# Fitting an antibody to a HigA2-like helix-turn-helix domain

How does an antibody cover a surface where oily side chains, charges and exposed backbone lie close together? Binding displaces water, which suits a hydrocarbon but leaves a polar group in need of a new partner. Our target, a bacterial HigA2-like helix-turn-helix domain-containing protein, poses this problem to an antibody Fv.

Target sequence: MTDLKISKGSANVFADLGFGPQESQNLLLRSQTMVALVQWFHASGLTQAVAAKTLGVTQPRLNQLLKGKIEIFSLDALVNMATSAGMRVGLSIRPQTSVKVRTAAPAKRAPNTKQGLRAAG

Starting antibody: VH: QVQLVQSGAEVKKPGSSVKVSCKASGYTFTKYNIEWVRQAPGQGLEWMGIINPRLGITDYNQRFKGRVTITADESTSTAYMELSSLRSEDTAVYYCARTGGGWKGGLALWGQGTLVTVSS VL: DIVMTQTPLSLSVTPGQPASISCRSSQSLFDPGLPQSLHWYLQKPGQSPQLLIYEVSLRASGVPDRFSGSGSGTDFTLKISRVEAEDVGVYYCMQTFEFTDTFGQGTKLEIK

Folding the sequences together gives this model.
Amino acid sequence: MTDLKISKGSANVFADLGFGPQESQNLLLRSQTMVALVQWFHASGLTQAVAAKTLGVTQPRLNQLLKGKIEIFSLDALVNMATSAGMRVGLSIRPQTSVKVRTAAPAKRAPNTKQGLRAAG
Amino acid sequence: QVQLVQSGAEVKKPGSSVKVSCKASGYTFTKYNIEWVRQAPGQGLEWMGIINPRLGITDYNQRFKGRVTITADESTSTAYMELSSLRSEDTAVYYCARTGGGWKGGLALWGQGTLVTVSS
Amino acid sequence: DIVMTQTPLSLSVTPGQPASISCRSSQSLFDPGLPQSLHWYLQKPGQSPQLLIYEVSLRASGVPDRFSGSGSGTDFTLKISRVEAEDVGVYYCMQTFEFTDTFGQGTKLEIK
Repeated sequence: MTDLKISKGSANVFADLGFGPQESQNLLLRSQTMVALVQWFHASGLTQAVAAKTLGVTQPRLNQLLKGKIEIFSLDALVNMATSAGMRVGLSIRPQTSVKVRTAAPAKRAPNTKQGLRAAG
Repeated sequence: QVQLVQSGAEVKKPGSSVKVSCKASGYTFTKYNIEWVRQAPGQGLEWMGIINPRLGITDYNQRFKGRVTITADESTSTAYMELSSLRSEDTAVYYCARTGGGWKGGLALWGQGTLVTVSS
Repeated sequence: DIVMTQTPLSLSVTPGQPASISCRSSQSLFDPGLPQSLHWYLQKPGQSPQLLIYEVSLRASGVPDRFSGSGSGTDFTLKISRVEAEDVGVYYCMQTFEFTDTFGQGTKLEIK
């Protein structure tokens, strides 16, 4: 089954879909954390009841997560669940920089490799 | 206009597969989950599964024992439901549906339905 | 799975009169961190279902205020204060609370 390619082609696919900058970054973090939790559940072999206890949530709330209902989960809640599952959640925060106009060949567009992203991606 | 438009009716033999399409228009496809519901003739509604097209997260009614696969293609704004190993009791109208805005939990937008007839 | 049981399965109502449909779940749909995920649909003859009420009591866009929903826990009710001819069809409740989402078996409403 093919998953939606959230990170392909753009560092924040939600910005490509017309979400505002603040909402897009929050949704990206929540999405990554939610996908990790869903993958953890499926790999665990646990029942929903046992997994819910492990995550520190009710079983109905876990059901909503397993159905991808991201809008009812805050980043705080997802991070707390991930921690309870034994995951480490890291956050990298950097100043936003303007994208510079490049004089290089137009054959490729930056999001750019690390070199093409002199503005950090 | 916001709508879900499904593929046309199909006649299938037992043991084969069917893949029904559901094309979304008038809204941002990846912003909402798509769910599939079927209705056998003269019968009630039966939930089949859900996909989050942003994340690729799916969940299925275990009654189908892995015969259902739900996918989404963001480039065409189209969701698909494939039901394999068809039986005569799979004869039904198949609907795709989407929740309302703000994750209200109810299925506010429905496709027109696709009749799948399974006969020997 | 949560079983949703509707009563009555069939109604015949004189236009202008009220109607009431009950939906009972095999287990409570209450969770302190979630809205109660009980929804009502109308399927008019020959049409796709349409959402009437979501989260127990909230009317969907365009639904007349003669439709109302109430209940909690395991017992839920859809009321139509004054039935009109366009209200004919089959009414379904649905839970999206836990496990497989499930519908009631339907209540057919006819005009007498």

All structures and binding effects here come from computation rather than measurement. Numbering runs sequentially along each chain, not by an antibody scheme. Each variant is made from, and compared with, the working design, meaning the best so far.

## Where the two chains meet the target

Lysine in place of heavy-chain Asp59, with glutamate in place of light-chain Gly33, would impair recognition of the target. True?

Result: True, predicted recognition is greatly impaired. Asp59, in CDR-H2, forms a salt bridge with target Lys67, while Gly33, in CDR-L1, only grazes target Arg61. The variant has no reliably modelled pose. Repulsion between the two lysines is a likely cause, but the paired mutations prevent us from blaming either alone.

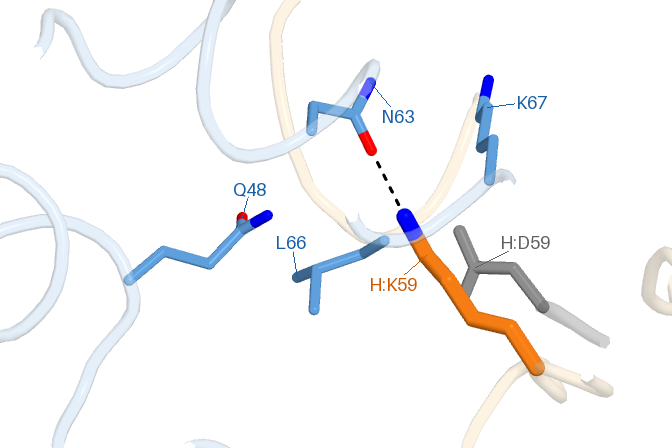
Lysine (orange) in place of heavy-chain Asp59 (gray), with target Gln48, Asn63, Leu66 and Lys67 in blue. The close-ups each come from a single predicted structure, whose polar contacts are dashed; the discussion ignores those that don't recur across predictions.

Does arginine in place of heavy-chain Lys31 help or harm binding?

Result: Neither, really, in the prediction. Both side chains rest on target Phe19 from CDR-H1. The pose shifts and heavy-chain Ile57 leaves target Val38, with little overall consequence. The starting antibody remains the working design.

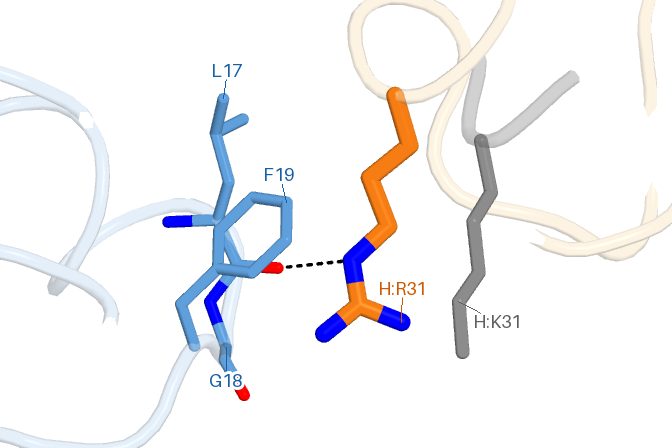
Arginine in place of heavy-chain Lys31, with target Leu17, Gly18 and Phe19.

What is the net effect of leucine in place of heavy-chain Arg54 together with lysine in place of light-chain Phe99?

Result: A large gain in predicted binding, and both mutations are kept. In CDR-H2, Arg54 lies against target Leu4 and Phe14, whereas leucine nestles among Val13, Phe14 and Leu17. Heavy-chain Lys31 now touches target Leu17 and hydrogen-bonds to its backbone, and heavy-chain Leu55 reaches target Ile70.

In CDR-L3, Lys99 gives up phenylalanine's contact with target Gln59 but preserves the backbone hydrogen bonds to Asn63 and Lys67. Matching an oily patch with an uncharged side chain plausibly explains the gain, though neither mutation is tested alone.

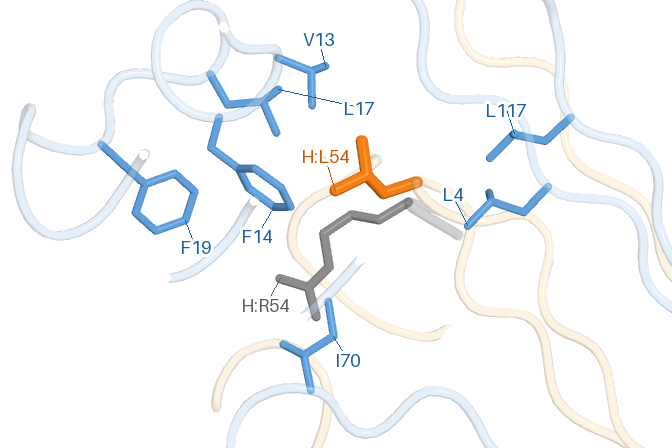
Leucine in place of heavy-chain Arg54, with target residues including Leu4, Val13, Phe14 and Leu17.

## The first light-chain loop

With tyrosine in place of light-chain Leu34, is the variant a stronger or weaker binder than the working design?

Result: Much weaker, as modelled. Leu34 fits against target Pro60, Arg61, Gln64 and Ile72, and tyrosine retains only Arg61. The antibody shifts, breaking the hydrogen bond from the light-chain Gly33 backbone to target Arg61. The ring is probably too bulky for this niche.

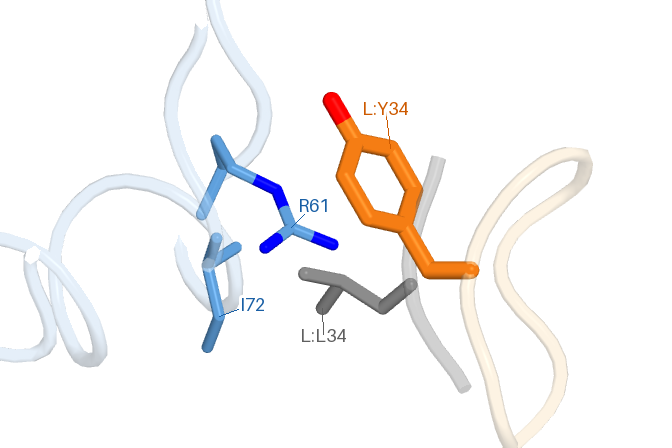
Tyrosine in place of light-chain Leu34, with target Arg61 and Ile72 and the old binder overlaid on the new pose.

Asparagine in place of light-chain Asp31 would impair recognition. Is that so?

Result: It is, and the predicted loss is large. Both residues touch and hydrogen-bond to target Thr58, so their own contacts do not explain it. The pose moves, however, and light-chain Gly33 again loses its bond to target Arg61. Perhaps the negative charge helps position this loop.

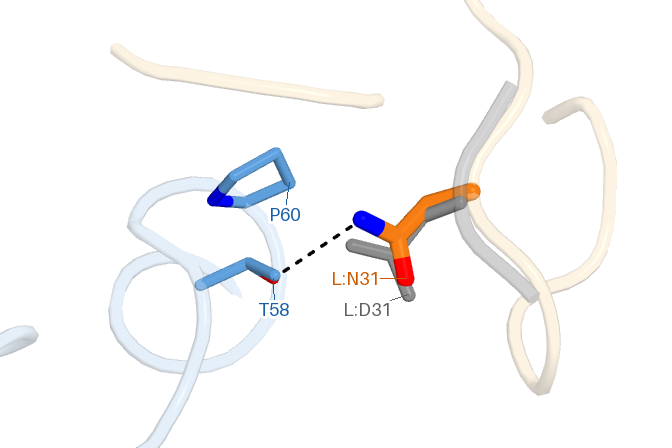
Asparagine in place of light-chain Asp31, with target Thr58 and Pro60.

## The first and second heavy-chain loops

Put plainly, does aspartate in place of heavy-chain Asn52 help or harm?

Result: It severely harms predicted binding. Asn52, in CDR-H2, hydrogen-bonds to the backbone of target Gly68, and the variant cannot be placed with confidence. Aspartate has a similar shape but lacks the amide's hydrogen-bond donor, so it may leave a charge without a partner.

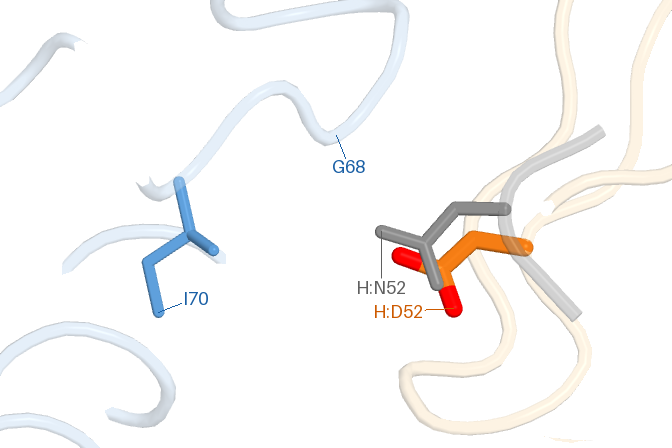
Aspartate in place of heavy-chain Asn52, with target Gly68 and Ile70.

What net effect does arginine in place of heavy-chain Lys31 have on the present working design?

Result: A net gain in computed binding, and the mutation is carried forward. Arginine surrenders lysine's contacts with target Leu17, stays on Phe19 and forms a salt bridge with Glu71. The same mutation makes no real difference in the starting antibody, so context matters. Possibly the removal of nearby heavy-chain Arg54 lets this arginine settle differently.

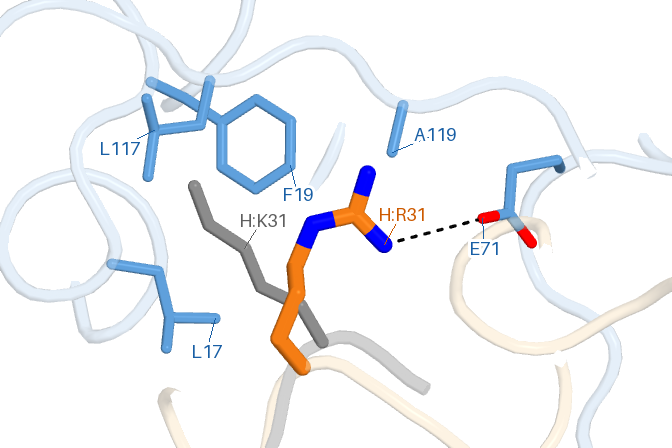
Arginine in place of heavy-chain Lys31, with target residues including Leu17, Phe19 and Glu71.

Is binding stronger or weaker with threonine in place of heavy-chain Asn52 and glutamine in place of heavy-chain Leu55?

Result: Far weaker, by prediction. Threonine touches target Gly68 without the hydrogen bond. Leu55 sits against target Ser31, Val35 and Ile70, which glutamine merely brushes. As the pose shifts, heavy-chain Asn33 and Trp103 lose their hydrogen bonds to target Lys67 and Glu71, respectively. Either mutation, or both, could be responsible.

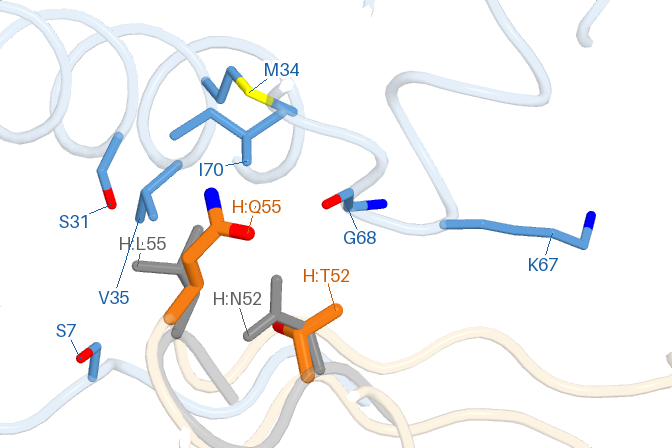
Threonine and glutamine in place of heavy-chain Asn52 and Leu55, with target residues including Ser31, Val35, Gly68 and Ile70.

Proline in place of heavy-chain Gly56 would impair recognition. True?

Result: Not true; predicted recognition stays about steady. Neither residue makes lasting contact with the target, and CDR-H2 apparently tolerates the stiffer backbone. The working design keeps glycine.

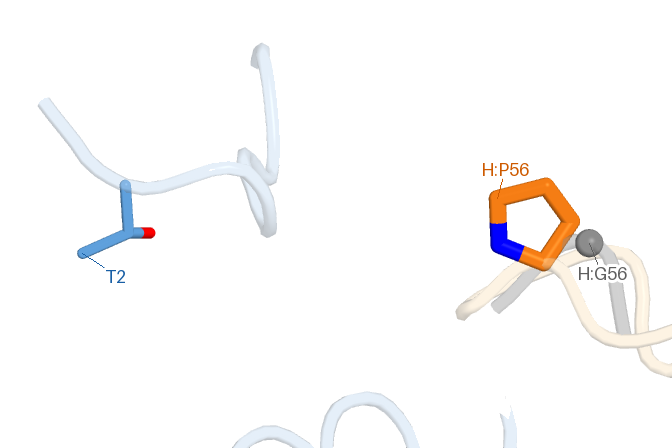
Proline in place of heavy-chain Gly56, with target Thr2.

## The third loops and their neighbours

Does lysine in place of light-chain Phe97 help binding or harm it?

Result: It harms modelled binding. Lysine preserves the contact with target Pro60 and the backbone hydrogen bonds to Asn63 and Gln64. Elsewhere, heavy-chain Trp103 leaves target Leu17, while heavy-chain Ile57 gains target Met34 and light-chain Asp31 gains target Pro60. These mixed changes give no clear explanation, though an aromatic ring may cover proline better than a flexible chain does.

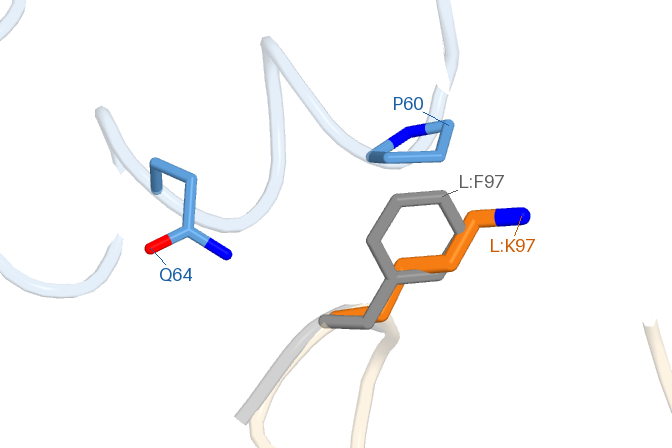
Lysine in place of light-chain Phe97, with target Pro60 and Gln64.

What is the net effect of glycine in place of heavy-chain Trp103 plus leucine in place of heavy-chain Lys104?

Result: A net loss in predicted binding. From CDR-H3, Trp103 spreads across target Phe14, Leu17, Phe19, Ile70 and Glu71, while glycine keeps only the backbone hydrogen bond to Glu71. Leucine at 104 retains target Ile72 but trades Lys69 and Glu71 for Gln64. The heavy-chain Arg31 salt bridge also disappears. Losing the broad indole ring probably matters, although its share cannot be separated.

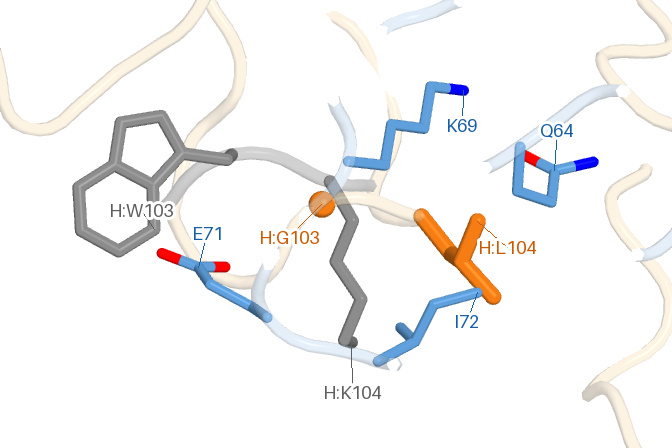
Glycine and leucine in place of heavy-chain Trp103 and Lys104, with target Gln64, Lys69, Glu71 and Ile72 and the old binder overlaid on the new pose.

Do arginine in place of heavy-chain Leu54 and aspartate in place of heavy-chain Gly101 make a stronger or weaker binder?

Result: A far weaker one is predicted. Arginine abandons leucine's seat on target Val13, Phe14 and Leu17 and only skims Phe19 and Ile70. Gly101 grazes target Glu71, whereas aspartate finds no steady partner. The pose shifts, and heavy-chain Arg31 loses its salt bridge. This fits a preference for leucine at 54, but an acid near Glu71 could also contribute.

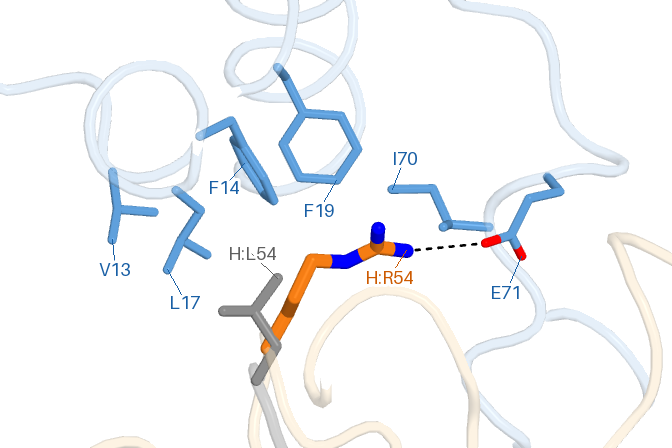
Arginine in place of heavy-chain Leu54, with target Val13, Phe14, Leu17, Phe19, Ile70 and Glu71.

## Around target Asn63 and Lys67

Leucine in place of heavy-chain Asp59 would impair recognition. True or not?

Result: True, and greatly so in the prediction. The acid that pairs with target Lys67 is gone, and no dependable pose emerges. Leucine presumably offers nothing to offset the lysine's charge.

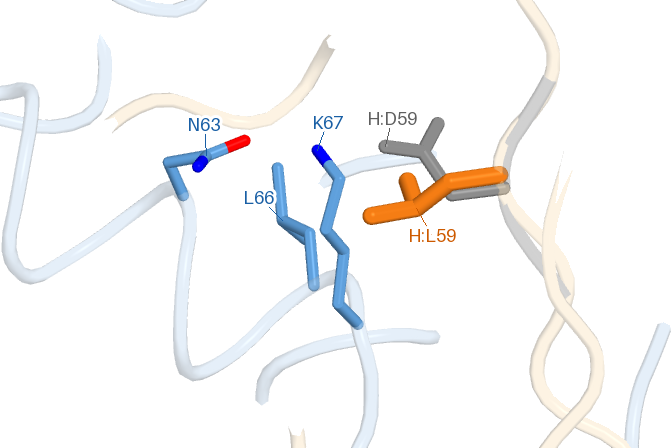
Leucine in place of heavy-chain Asp59, overlaid on the earlier design's pose, with target Asn63, Leu66 and Lys67.

Does asparagine in place of heavy-chain Asp59 help or harm?

Result: It sharply harms predicted binding. Asparagine still touches target Lys67 but cannot form the salt bridge. That lysine pairs with light-chain Asp101 instead and leaves heavy-chain Trp47, while heavy-chain Lys104 loses target Lys69 and Ile72. Together, the variants at 59 suggest that a negative charge is needed at this particular spot.

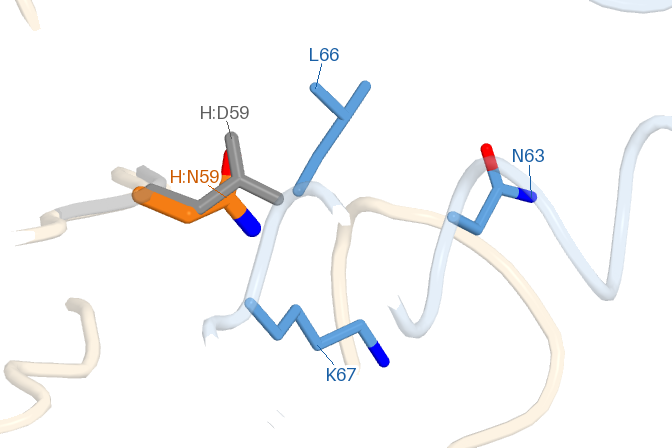
Asparagine in place of heavy-chain Asp59, with target Asn63, Leu66 and Lys67.

What is the net effect of glycine in place of light-chain Glu98?

Result: A net gain in predicted binding, and the mutation is kept. Glu98, in CDR-L3, leans on target Pro60, whereas glycine makes a backbone hydrogen bond to Asn63. Neighbouring light-chain Lys99 loses its own bond to Asn63 and gains contact with target Gln48. Since the hydrogen bond simply moves along the loop, the benefit may come from a more relaxed backbone.

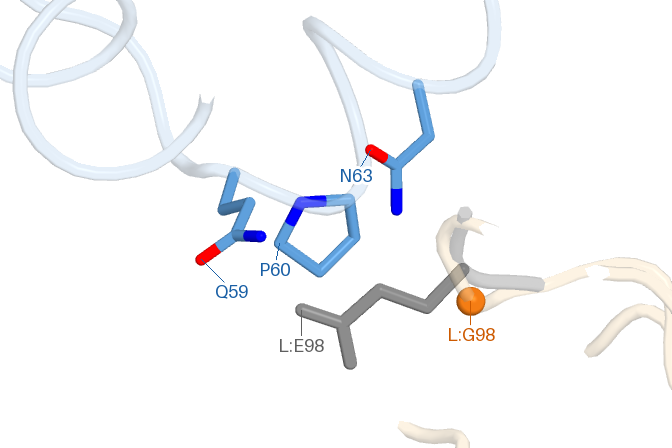
Glycine in place of light-chain Glu98, with target Gln59, Pro60 and Asn63.

## The whole interface

The best design carries heavy-chain Arg31 and Leu54 with light-chain Gly98 and Lys99. It is predicted to bind far better than the start, and its interface is modelled with confidence.

Final sequence: VH: QVQLVQSGAEVKKPGSSVKVSCKASGYTFTRYNIEWVRQAPGQGLEWMGIINPLLGITDYNQRFKGRVTITADESTSTAYMELSSLRSEDTAVYYCARTGGGWKGGLALWGQGTLVTVSS VL: DIVMTQTPLSLSVTPGQPASISCRSSQSLFDPGLPQSLHWYLQKPGQSPQLLIYEVSLRASGVPDRFSGSGSGTDFTLKISRVEAEDVGVYYCMQTFGKTDTFGQGTKLEIK

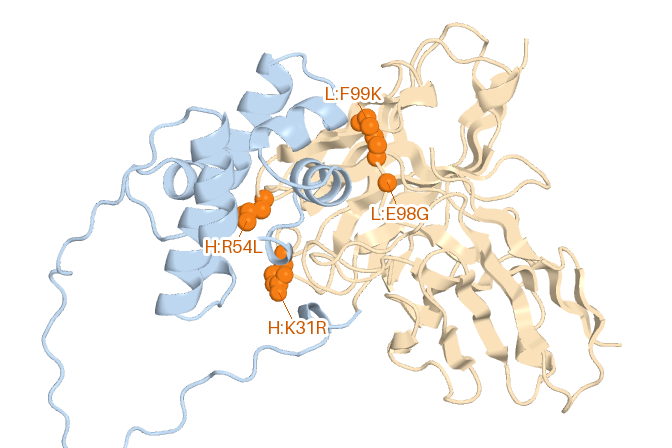
The final complex, with the target pale blue, the binder pale orange and the side chains that differ from the start as orange spheres.

So what does this target want? On the heavy chain, the predictions favor hydrophobic cover: Leu54 and Trp103 around target Phe14, and Leu55 against target Val35 and Ile70, although this evidence comes from paired mutations. They also favor well-placed polar partners: Asp59 for target Lys67, Arg31 for target Glu71, and the Asn52 amide for the backbone of target Gly68.

On the light chain, they favor an acid at 31 beside target Thr58, leucine at 34 and phenylalanine at 97 around target Pro60, and glycine at 98 offering its backbone to target Asn63. They argue against a bulky ring at light-chain 34, against charged or polar replacements for the hydrophobic contacts, and against treating aspartate and asparagine as interchangeable at heavy-chain 52 and 59 or light-chain 31.